# Binder substitutions at the interface with ribosomal protein bS20

The target is small ribosomal subunit protein bS20 from Chloroflexota.

Target sequence: MPKETTSAEKAARAAEKKRLRNKSIRSETKTHLTHVEKLIENKDIESAKQAAVVSISTLDRAAKKGAIHPNAASRRKSRLMKKVNKAAIAQANPTESGKMPRARRPKS

Starting binder sequence: SSDAEEDRAILEILSALMDYFRDEYGEIAARRRAVAAAPGGSEDEIDDLDDLLEMYRMTYDFLDRLYRKVSRRLAAQ

Predicted starting complex, target first:
């Protein structure tokens, strides 16, 4: 029999290739998250932040292939990075939020 | 203590990550509903969105577990 590929066979092969790619992305993401867990258990905040960013980047690449709306994702990603950096800055500079001394009024 | 300050910073980071993945999950789910409702909706796009939903849900669930672990550790300090 000749090796003819029907439309259905072509679609099935493409779907399987995509499934294997997505399985690989899930496995990679799980590996990064496990690394984040270890760093958090050791209280290595800076390394945990970096590993979490890698996890986001892995899923962001997968989402772009799935045609998710990029504007909303970019805004939420920027907001996330702002919060993550703020938390890291606060740890590195613990007096930031309480730094303004206020003059105490005398009693009475 | 410095251990408690570190754990509070970790919780803030985990909370921010969880918010991000929850919000992205909601956007992907909304797109899936829109594609499924459209006449002649694309089975390929629905399958892609379902894979993304599972990946984002898996990530959120993992982060939630970490958050609870760190929260318990902080409470014990």
């Amino acid at each position: 029999m000749p090796k003819e590929t029907t439309s259905a066979e072509k679609a099935a092969r493409a779907a399987e290739k995509k499934r294997l790619r997505n399985k690989s992305i899930r496995s990679e993401t799980k590996t990064h998250l496990t690394h984040v867990e270890k760093l958090i258990e050791n209280k290595d905040i800076e390394s945990a932040k970096q590993a979490a960013v890698v996890s986001i980047s892995t899923l962001d690449r997968a989402a772009k292939k799935g045609a998710i709306h990029p504007n909303a994702a970019s805004r939420r990603k920027s907001r996330l990075m702002k919060k993550v950096n703020k938390a890291a800055i606060a740890q590195a500079n613990p007096t930031e939020s309480g730094k303004m001394p206020r003059a105490r009024r005398p009693k009475s | 203590s410095s251990d408690a300050e570190e754990d509070r910073a970790i919780l803030e980071i985990l909370s921010a990550l969880m918010d991000y993945f929850r919000d992205e999950y909601g956007e992907i789910a909304a797109r899936r509903r829109a594609v499924a409702a459209a006449p002649g909706g694309s089975e390929d796009e629905i399958d892609d969105l379902d894979d993304l939903l599972e990946m984002y849900r898996m990530t959120y669930d993992f982060l939630d577990r970490l958050y609870r672990k760190v929260s318990r550790r902080l409470a014990a300090q």

All structures and effects on binding described here come from computation, not from experiment.

## Polar contacts around target Lys43 and Arg76

The D3V/K69L mutant ranks far worse than the starting design, which remains the incumbent. Binder Asp3, on helix 1, forms a salt bridge with target Lys43, while binder Lys69, on helix 2, pairs with target Glu37 and Glu41. Neither hydrophobic replacement can form such pairs, which may explain why no reliable binding mode is found.

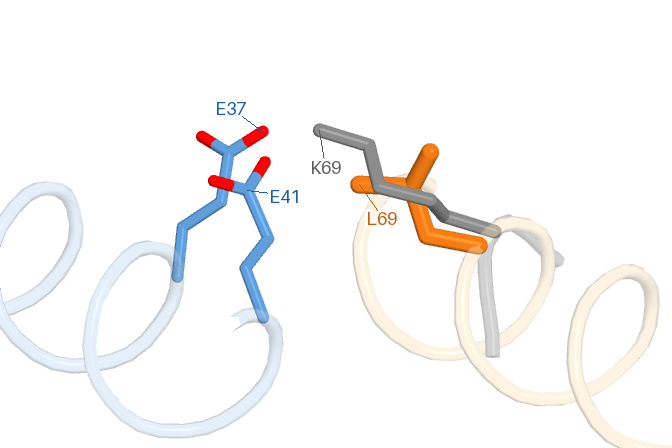
K69L beside target Glu37 and Glu41, with the old side chain in gray, the new one in orange and target residues in blue. Each close-up shows one of several predicted models, with close polar atoms joined by dashes; a bond that most other predictions lack is treated as absent in the text.

D3Y with E24N is predicted to be beneficial, and this mutant becomes the incumbent. Binder Tyr3 trades the salt bridge with target Lys43 for packing and a backbone hydrogen bond. Binder Asn24 hydrogen-bonds to target Arg76, where glutamate forms a salt bridge and also touches target Ala73. Nearby, binder Glu27 and Ile28 gain contacts with the target's Ala67–His69 loop, suggesting a closer fit that cannot be assigned to either substitution alone.

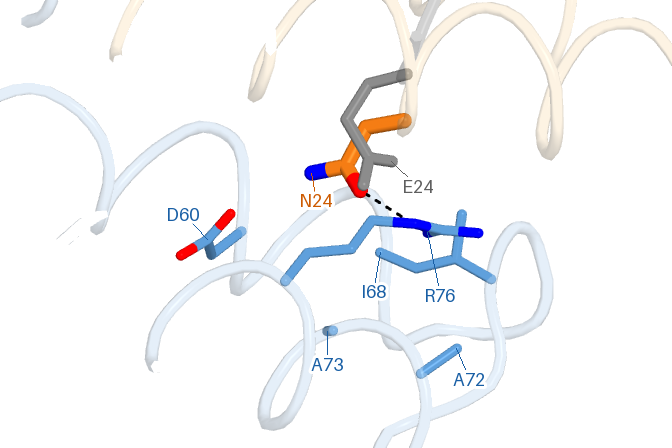
E24N with target Asp60, Ile68, Ala73 and Arg76.

Combining Y3R and D7L greatly reduces predicted binding. In the incumbent, Tyr3 rests against target Lys43 and Asp7 forms a salt bridge with it. The mutant cannot be placed with confidence, plausibly because it removes a negative charge and adds a positive one beside that lysine.

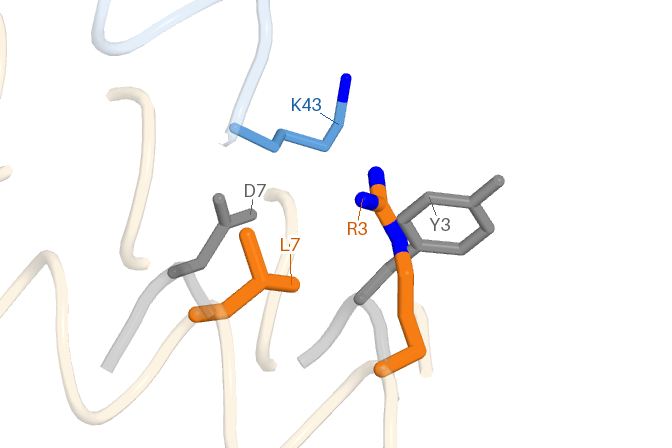
Y3R and D7L beside target Lys43.

## Helix 1 against target Ile40 and Ile45

The I10L/I13W mutant ranks far worse than the incumbent. Binder Leu10 retains the isoleucine's contacts with target Ile40 and Ile45, but position 13 moves from target Val84 to Lys49 and Ala52. The binder shifts, and its Asp7 loses the salt bridge to target Lys43. The indole ring may be too bulky for this site.

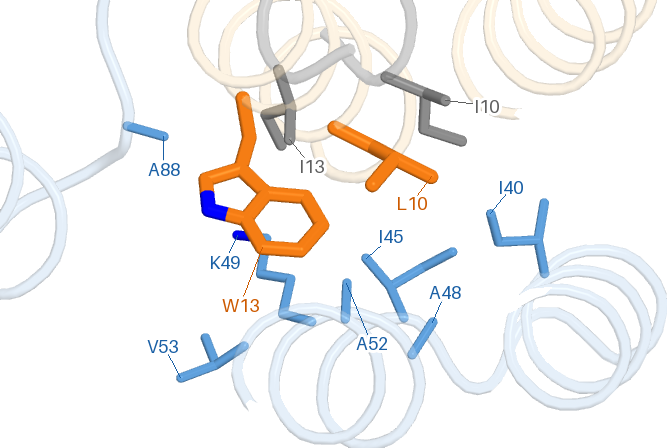
I10L and I13W with target Ile40, Ile45, Lys49 and Ala52.

E6I together with I10L is predicted to strengthen binding, and both are carried forward. Binder Ile6 keeps the glutamate's packing against target Lys43 and Gln91, though not Ile45, which binder Ile13 now reaches. Leu10 again lies against target Ile40 and Ile45, while salt bridges to target Lys83 and Arg26 are lost elsewhere. These contacts do not clearly explain the gain, but tolerance of Leu10 implicates Trp13 in the preceding result.

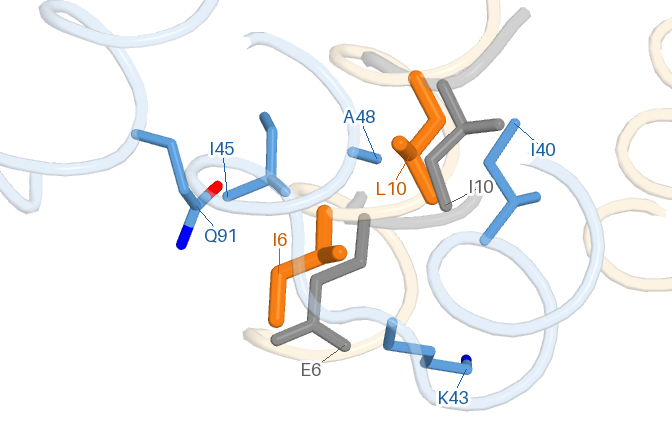
E6I and I10L with target Ile40, Lys43, Ile45 and Gln91.

## The central helical face and the target loop at His69

E27Q with M55E is predicted to be strongly deleterious. Binder Glu27 pairs with target Arg76 and hydrogen-bonds to the backbone of target His69, while binder Met55 lies against target Ile25, Arg26 and Leu59. No dependable arrangement emerges for the mutant. Losing the ion pair and placing a charge in a largely nonpolar site could both contribute.

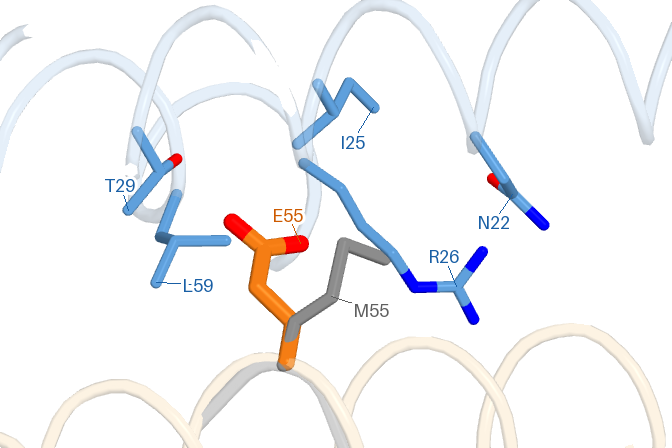
M55E overlaid on the incumbent's pose, with target Ile25, Arg26 and Leu59.

Predicted binding falls sharply with I13R and D19S. Binder Ile13 sits among target Ile45, Val84 and Ala87, whereas Arg13 pairs with target Glu9 in a different binding mode. Binder Asp19 only grazes target Lys83, and Ser19 has no lasting partner. A charged side chain probably suits the hydrophobic site at position 13 poorly.

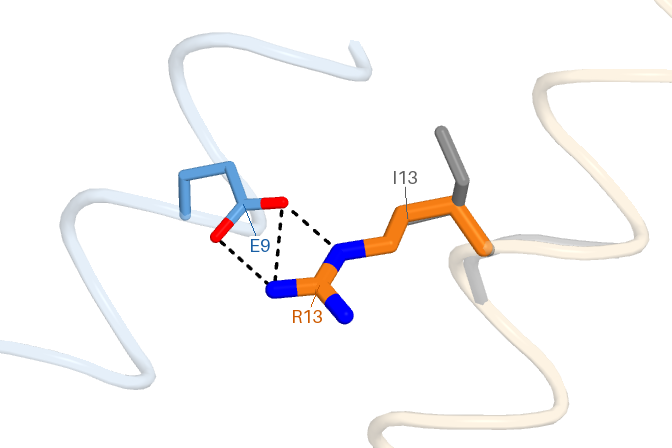
I13R with target Glu9, the incumbent overlaid on the mutant's pose.

The I13E/L63A mutant also ranks far worse. It puts the opposite charge into the same hydrophobic site and shortens binder Leu63, which has only marginal contact with target Leu33. Its placement is uncertain, but the result fits a preference for a medium-sized aliphatic residue at binder position 13.

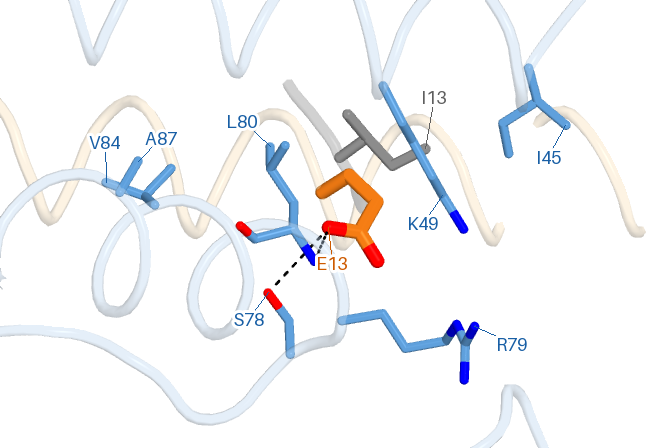
I13E with target Ile45, Lys49, Val84 and Ala87.

L17G with P39S is predicted to weaken binding greatly. Binder Leu17 contacts target Ala52 and Leu80, while Pro39, in the binder's loop, makes no persistent target contact. Glycine removes the packing side chain and tends to destabilize helices, making it the likelier reason that no well-defined complex is obtained.

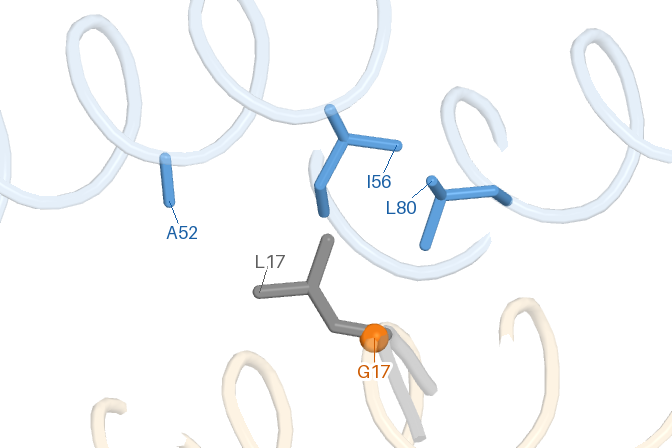
L17G with target Ala52, Ile56 and Leu80.

Together, E27M and K69R are predicted to be strongly deleterious. The binder shifts, and neither new residue holds a target contact. Position 27 loses target Ile68, His69 and Arg76, and position 69 loses target Glu37 and Glu41. Because arginine preserves the positive charge, removal of the Glu27 carboxylate is the more suspect change, although it is not isolated.

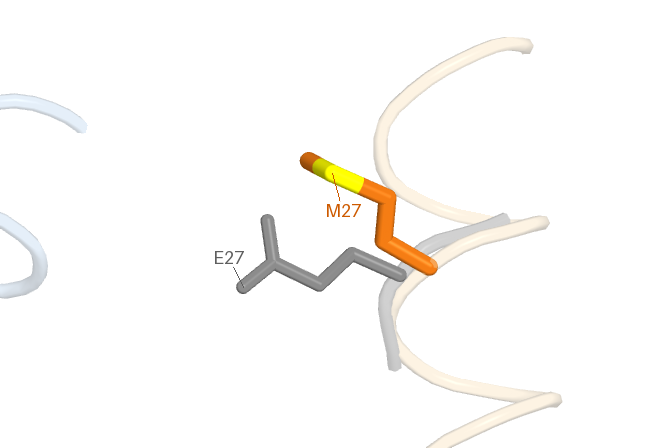
E27M, with the incumbent overlaid on the mutant's pose and no target residue near enough to draw.

The L10M/N24R mutant ranks far worse than the incumbent. It exchanges the binder leucine facing target Ile40 and Ile45 for a more flexible chain, and the asparagine bonded to target Arg76 for another arginine. Charge repulsion is a plausible cause, but the modelled complex is too uncertain to show it.

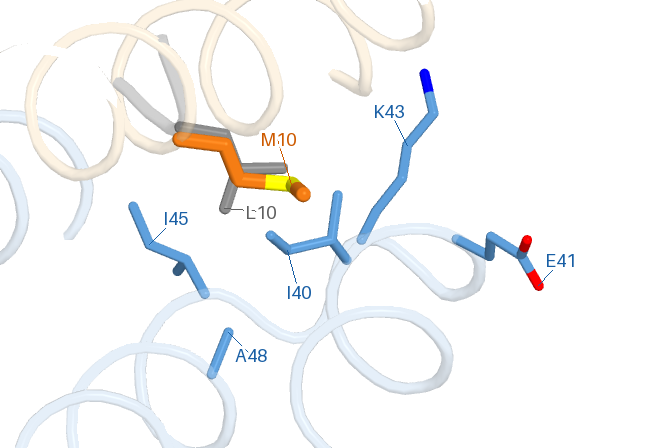
L10M overlaid on the incumbent's pose, with target Ile40 and Ile45.

## The ends of the interface

With S2T and L66M, predicted binding is essentially unchanged, and the incumbent is retained. Binder position 2 loses a glancing contact with target Gln91. Binder Met66 keeps the leucine's packing against target Glu37 and adds Val36, suggesting room for either nonpolar side chain.

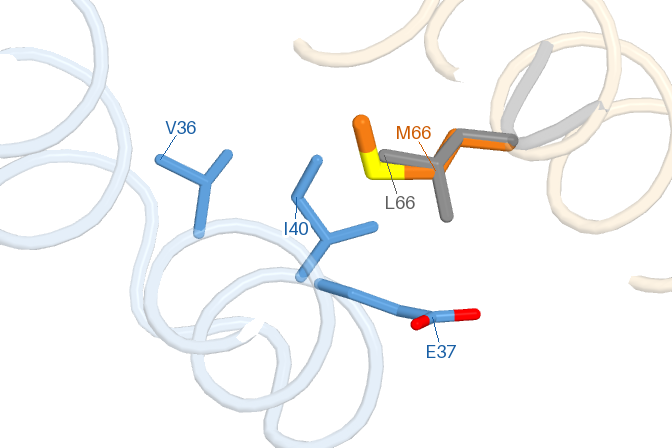
L66M with target Val36, Glu37 and Ile40.

E5R with D7V greatly reduces predicted binding. Binder Glu5 only brushes target Gln91, whereas Asp7 forms a salt bridge with target Lys43. As in the D7L mutant, no reliable binding mode remains, which suggests that the carboxylate matters, although both mutants also introduce an arginine nearby.

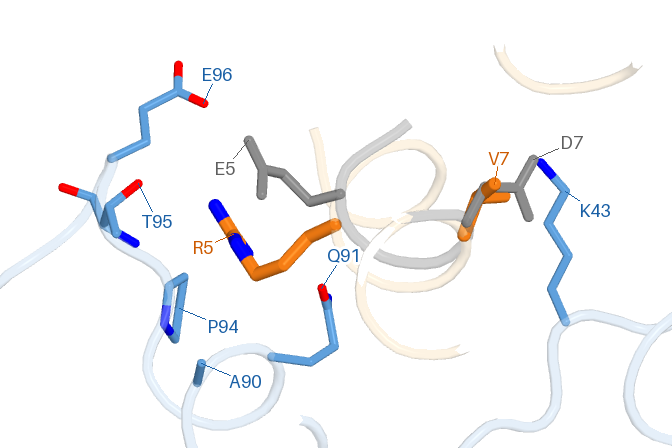
D7V and E5R overlaid on the incumbent's pose, with target Lys43, Gln91 and Pro94.

The A9F/E27F mutant ranks far worse. One ring replaces the small binder alanine facing target Ala87, and the other replaces the carboxylate that engages target Arg76 and the His69 backbone. The mutant's orientation is unresolved, so crowding at position 9 and lost polar bonds at position 27 both remain possible causes.

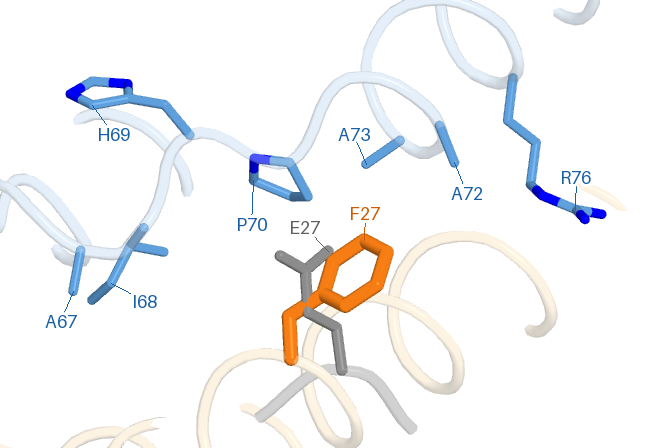
E27F with target Ile68, His69 and Arg76.

## Helix 2 near target Arg26 and the adjoining face of helix 1

I6L with M55L is predicted to weaken binding. Binder Leu6 keeps target Lys43 and Gln91 and adds Ile45. Binder Leu55 keeps target Arg26 and Leu59 but exchanges Ile25 for Thr29. Unbranched methionine may fit better here, though the contacts offer no clear explanation.

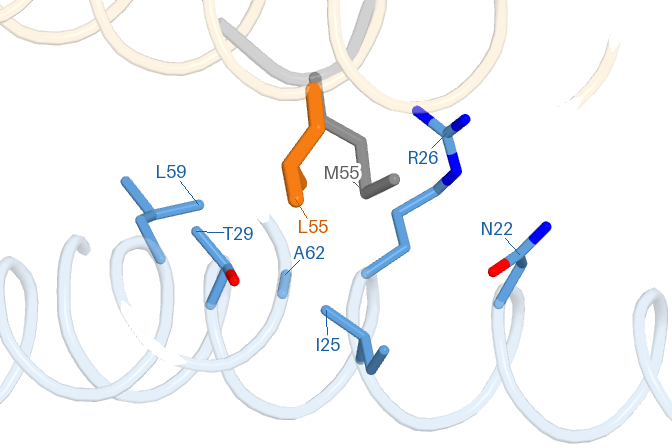
M55L with target Ile25, Arg26, Thr29 and Leu59.

Y3D with M58E greatly improves predicted binding, and this mutant becomes the incumbent. Binder Asp3 restores the salt bridge with target Lys43. Binder Met58 scarcely reaches target Thr29, whereas Glu58 pairs with target Arg26, as binder Glu54 now does too. Both substitutions put an acid beside a basic target residue, so charge complementarity probably underlies the gain, though their shares cannot be separated.

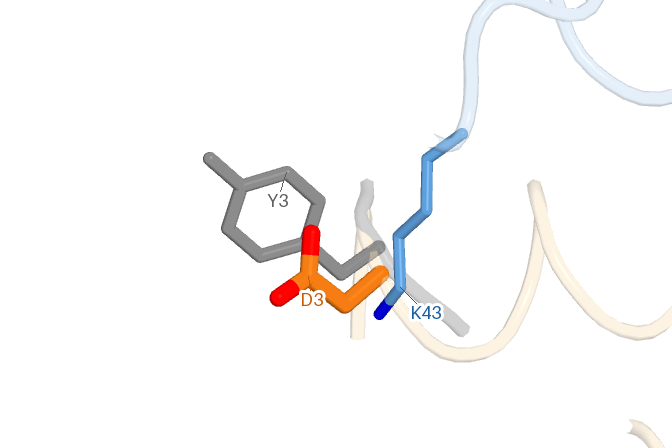
Y3D beside target Lys43.

The F21M/E54P mutant ranks worse than this incumbent. Binder Phe21 spans target Ile56 and Leu59, but Met21 reaches only Ile56. Binder Pro54 gives up the salt bridge with target Arg26 and may also distort helix 2, since proline cannot donate a backbone hydrogen bond.

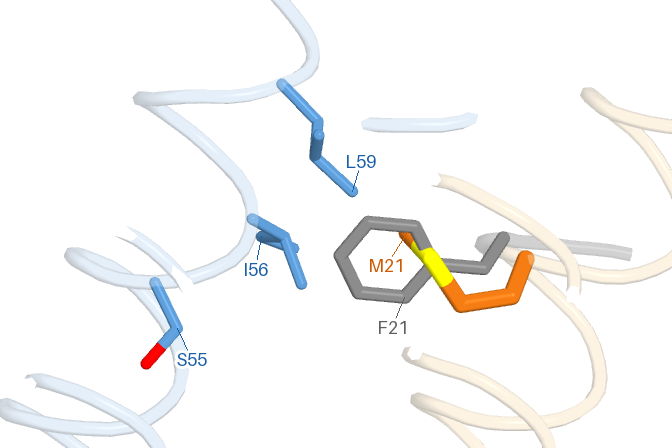
F21M with target Ser55, Ile56 and Leu59.

L14R with N24H is predicted to be strongly deleterious. Binder His24 keeps the hydrogen bond to target Arg76, adds one to Asp60, and packs against Ile68, Ala73 and Arg76. Binder Arg14, however, loses the leucine's contact with target Ile40, and helix 2 loses some packing against target Leu33 and Glu37. The cost of a charge at position 14 may outweigh anything the histidine offers.

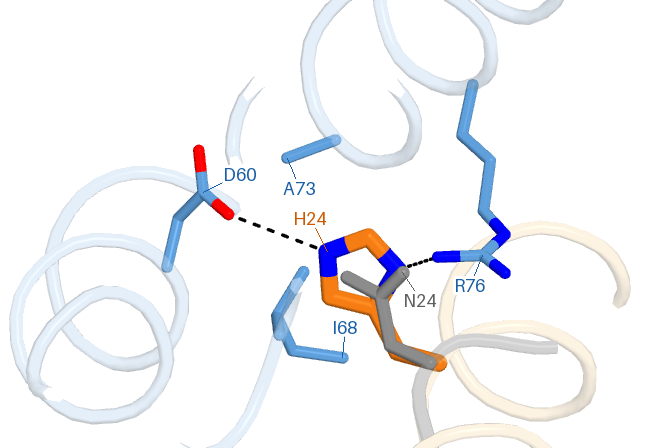
N24H with target Asp60, Ile68, Ala73 and Arg76.

## The whole interface

The best-ranked design carries E6I, I10L, E24N and M58E, with position 3 back at its original aspartate. Its complex is modelled with confidence, and its predicted binding is far better than that of the starting design.

Final binder sequence: SSDAEIDRALLEILSALMDYFRDNYGEIAARRRAVAAAPGGSEDEIDDLDDLLEMYRETYDFLDRLYRKVSRRLAAQ

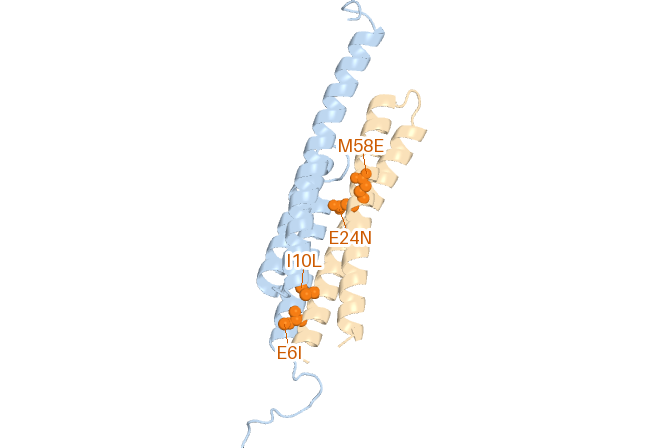
The final complex, with the target in pale blue, the binder in pale orange and side chains that differ from the start as orange spheres.

The predictions favor a hydrophobic face bordered by complementary charges, although paired substitutions leave each position's role an inference. On the binder, that face uses aliphatic residues at 6, 10, 13, 14 and 17, phenylalanine at 21 against target Ile56 and Leu59, and methionine at 55. Position 66 accepts leucine or methionine.

Around this face, the favored binder has acids at 3 and 7 for target Lys43, at 27 for target Arg76 and the His69 backbone, and at 54 and 58 for target Arg26. Its Asn24 hydrogen-bonds to target Arg76, and its Lys69 pairs with target Glu37 and Glu41. The predictions disfavor charge at binder positions 13, 14 and 55, large rings at 9 and 13, loss of the acids at 7 and 27, and glycine or proline within the contacting helices.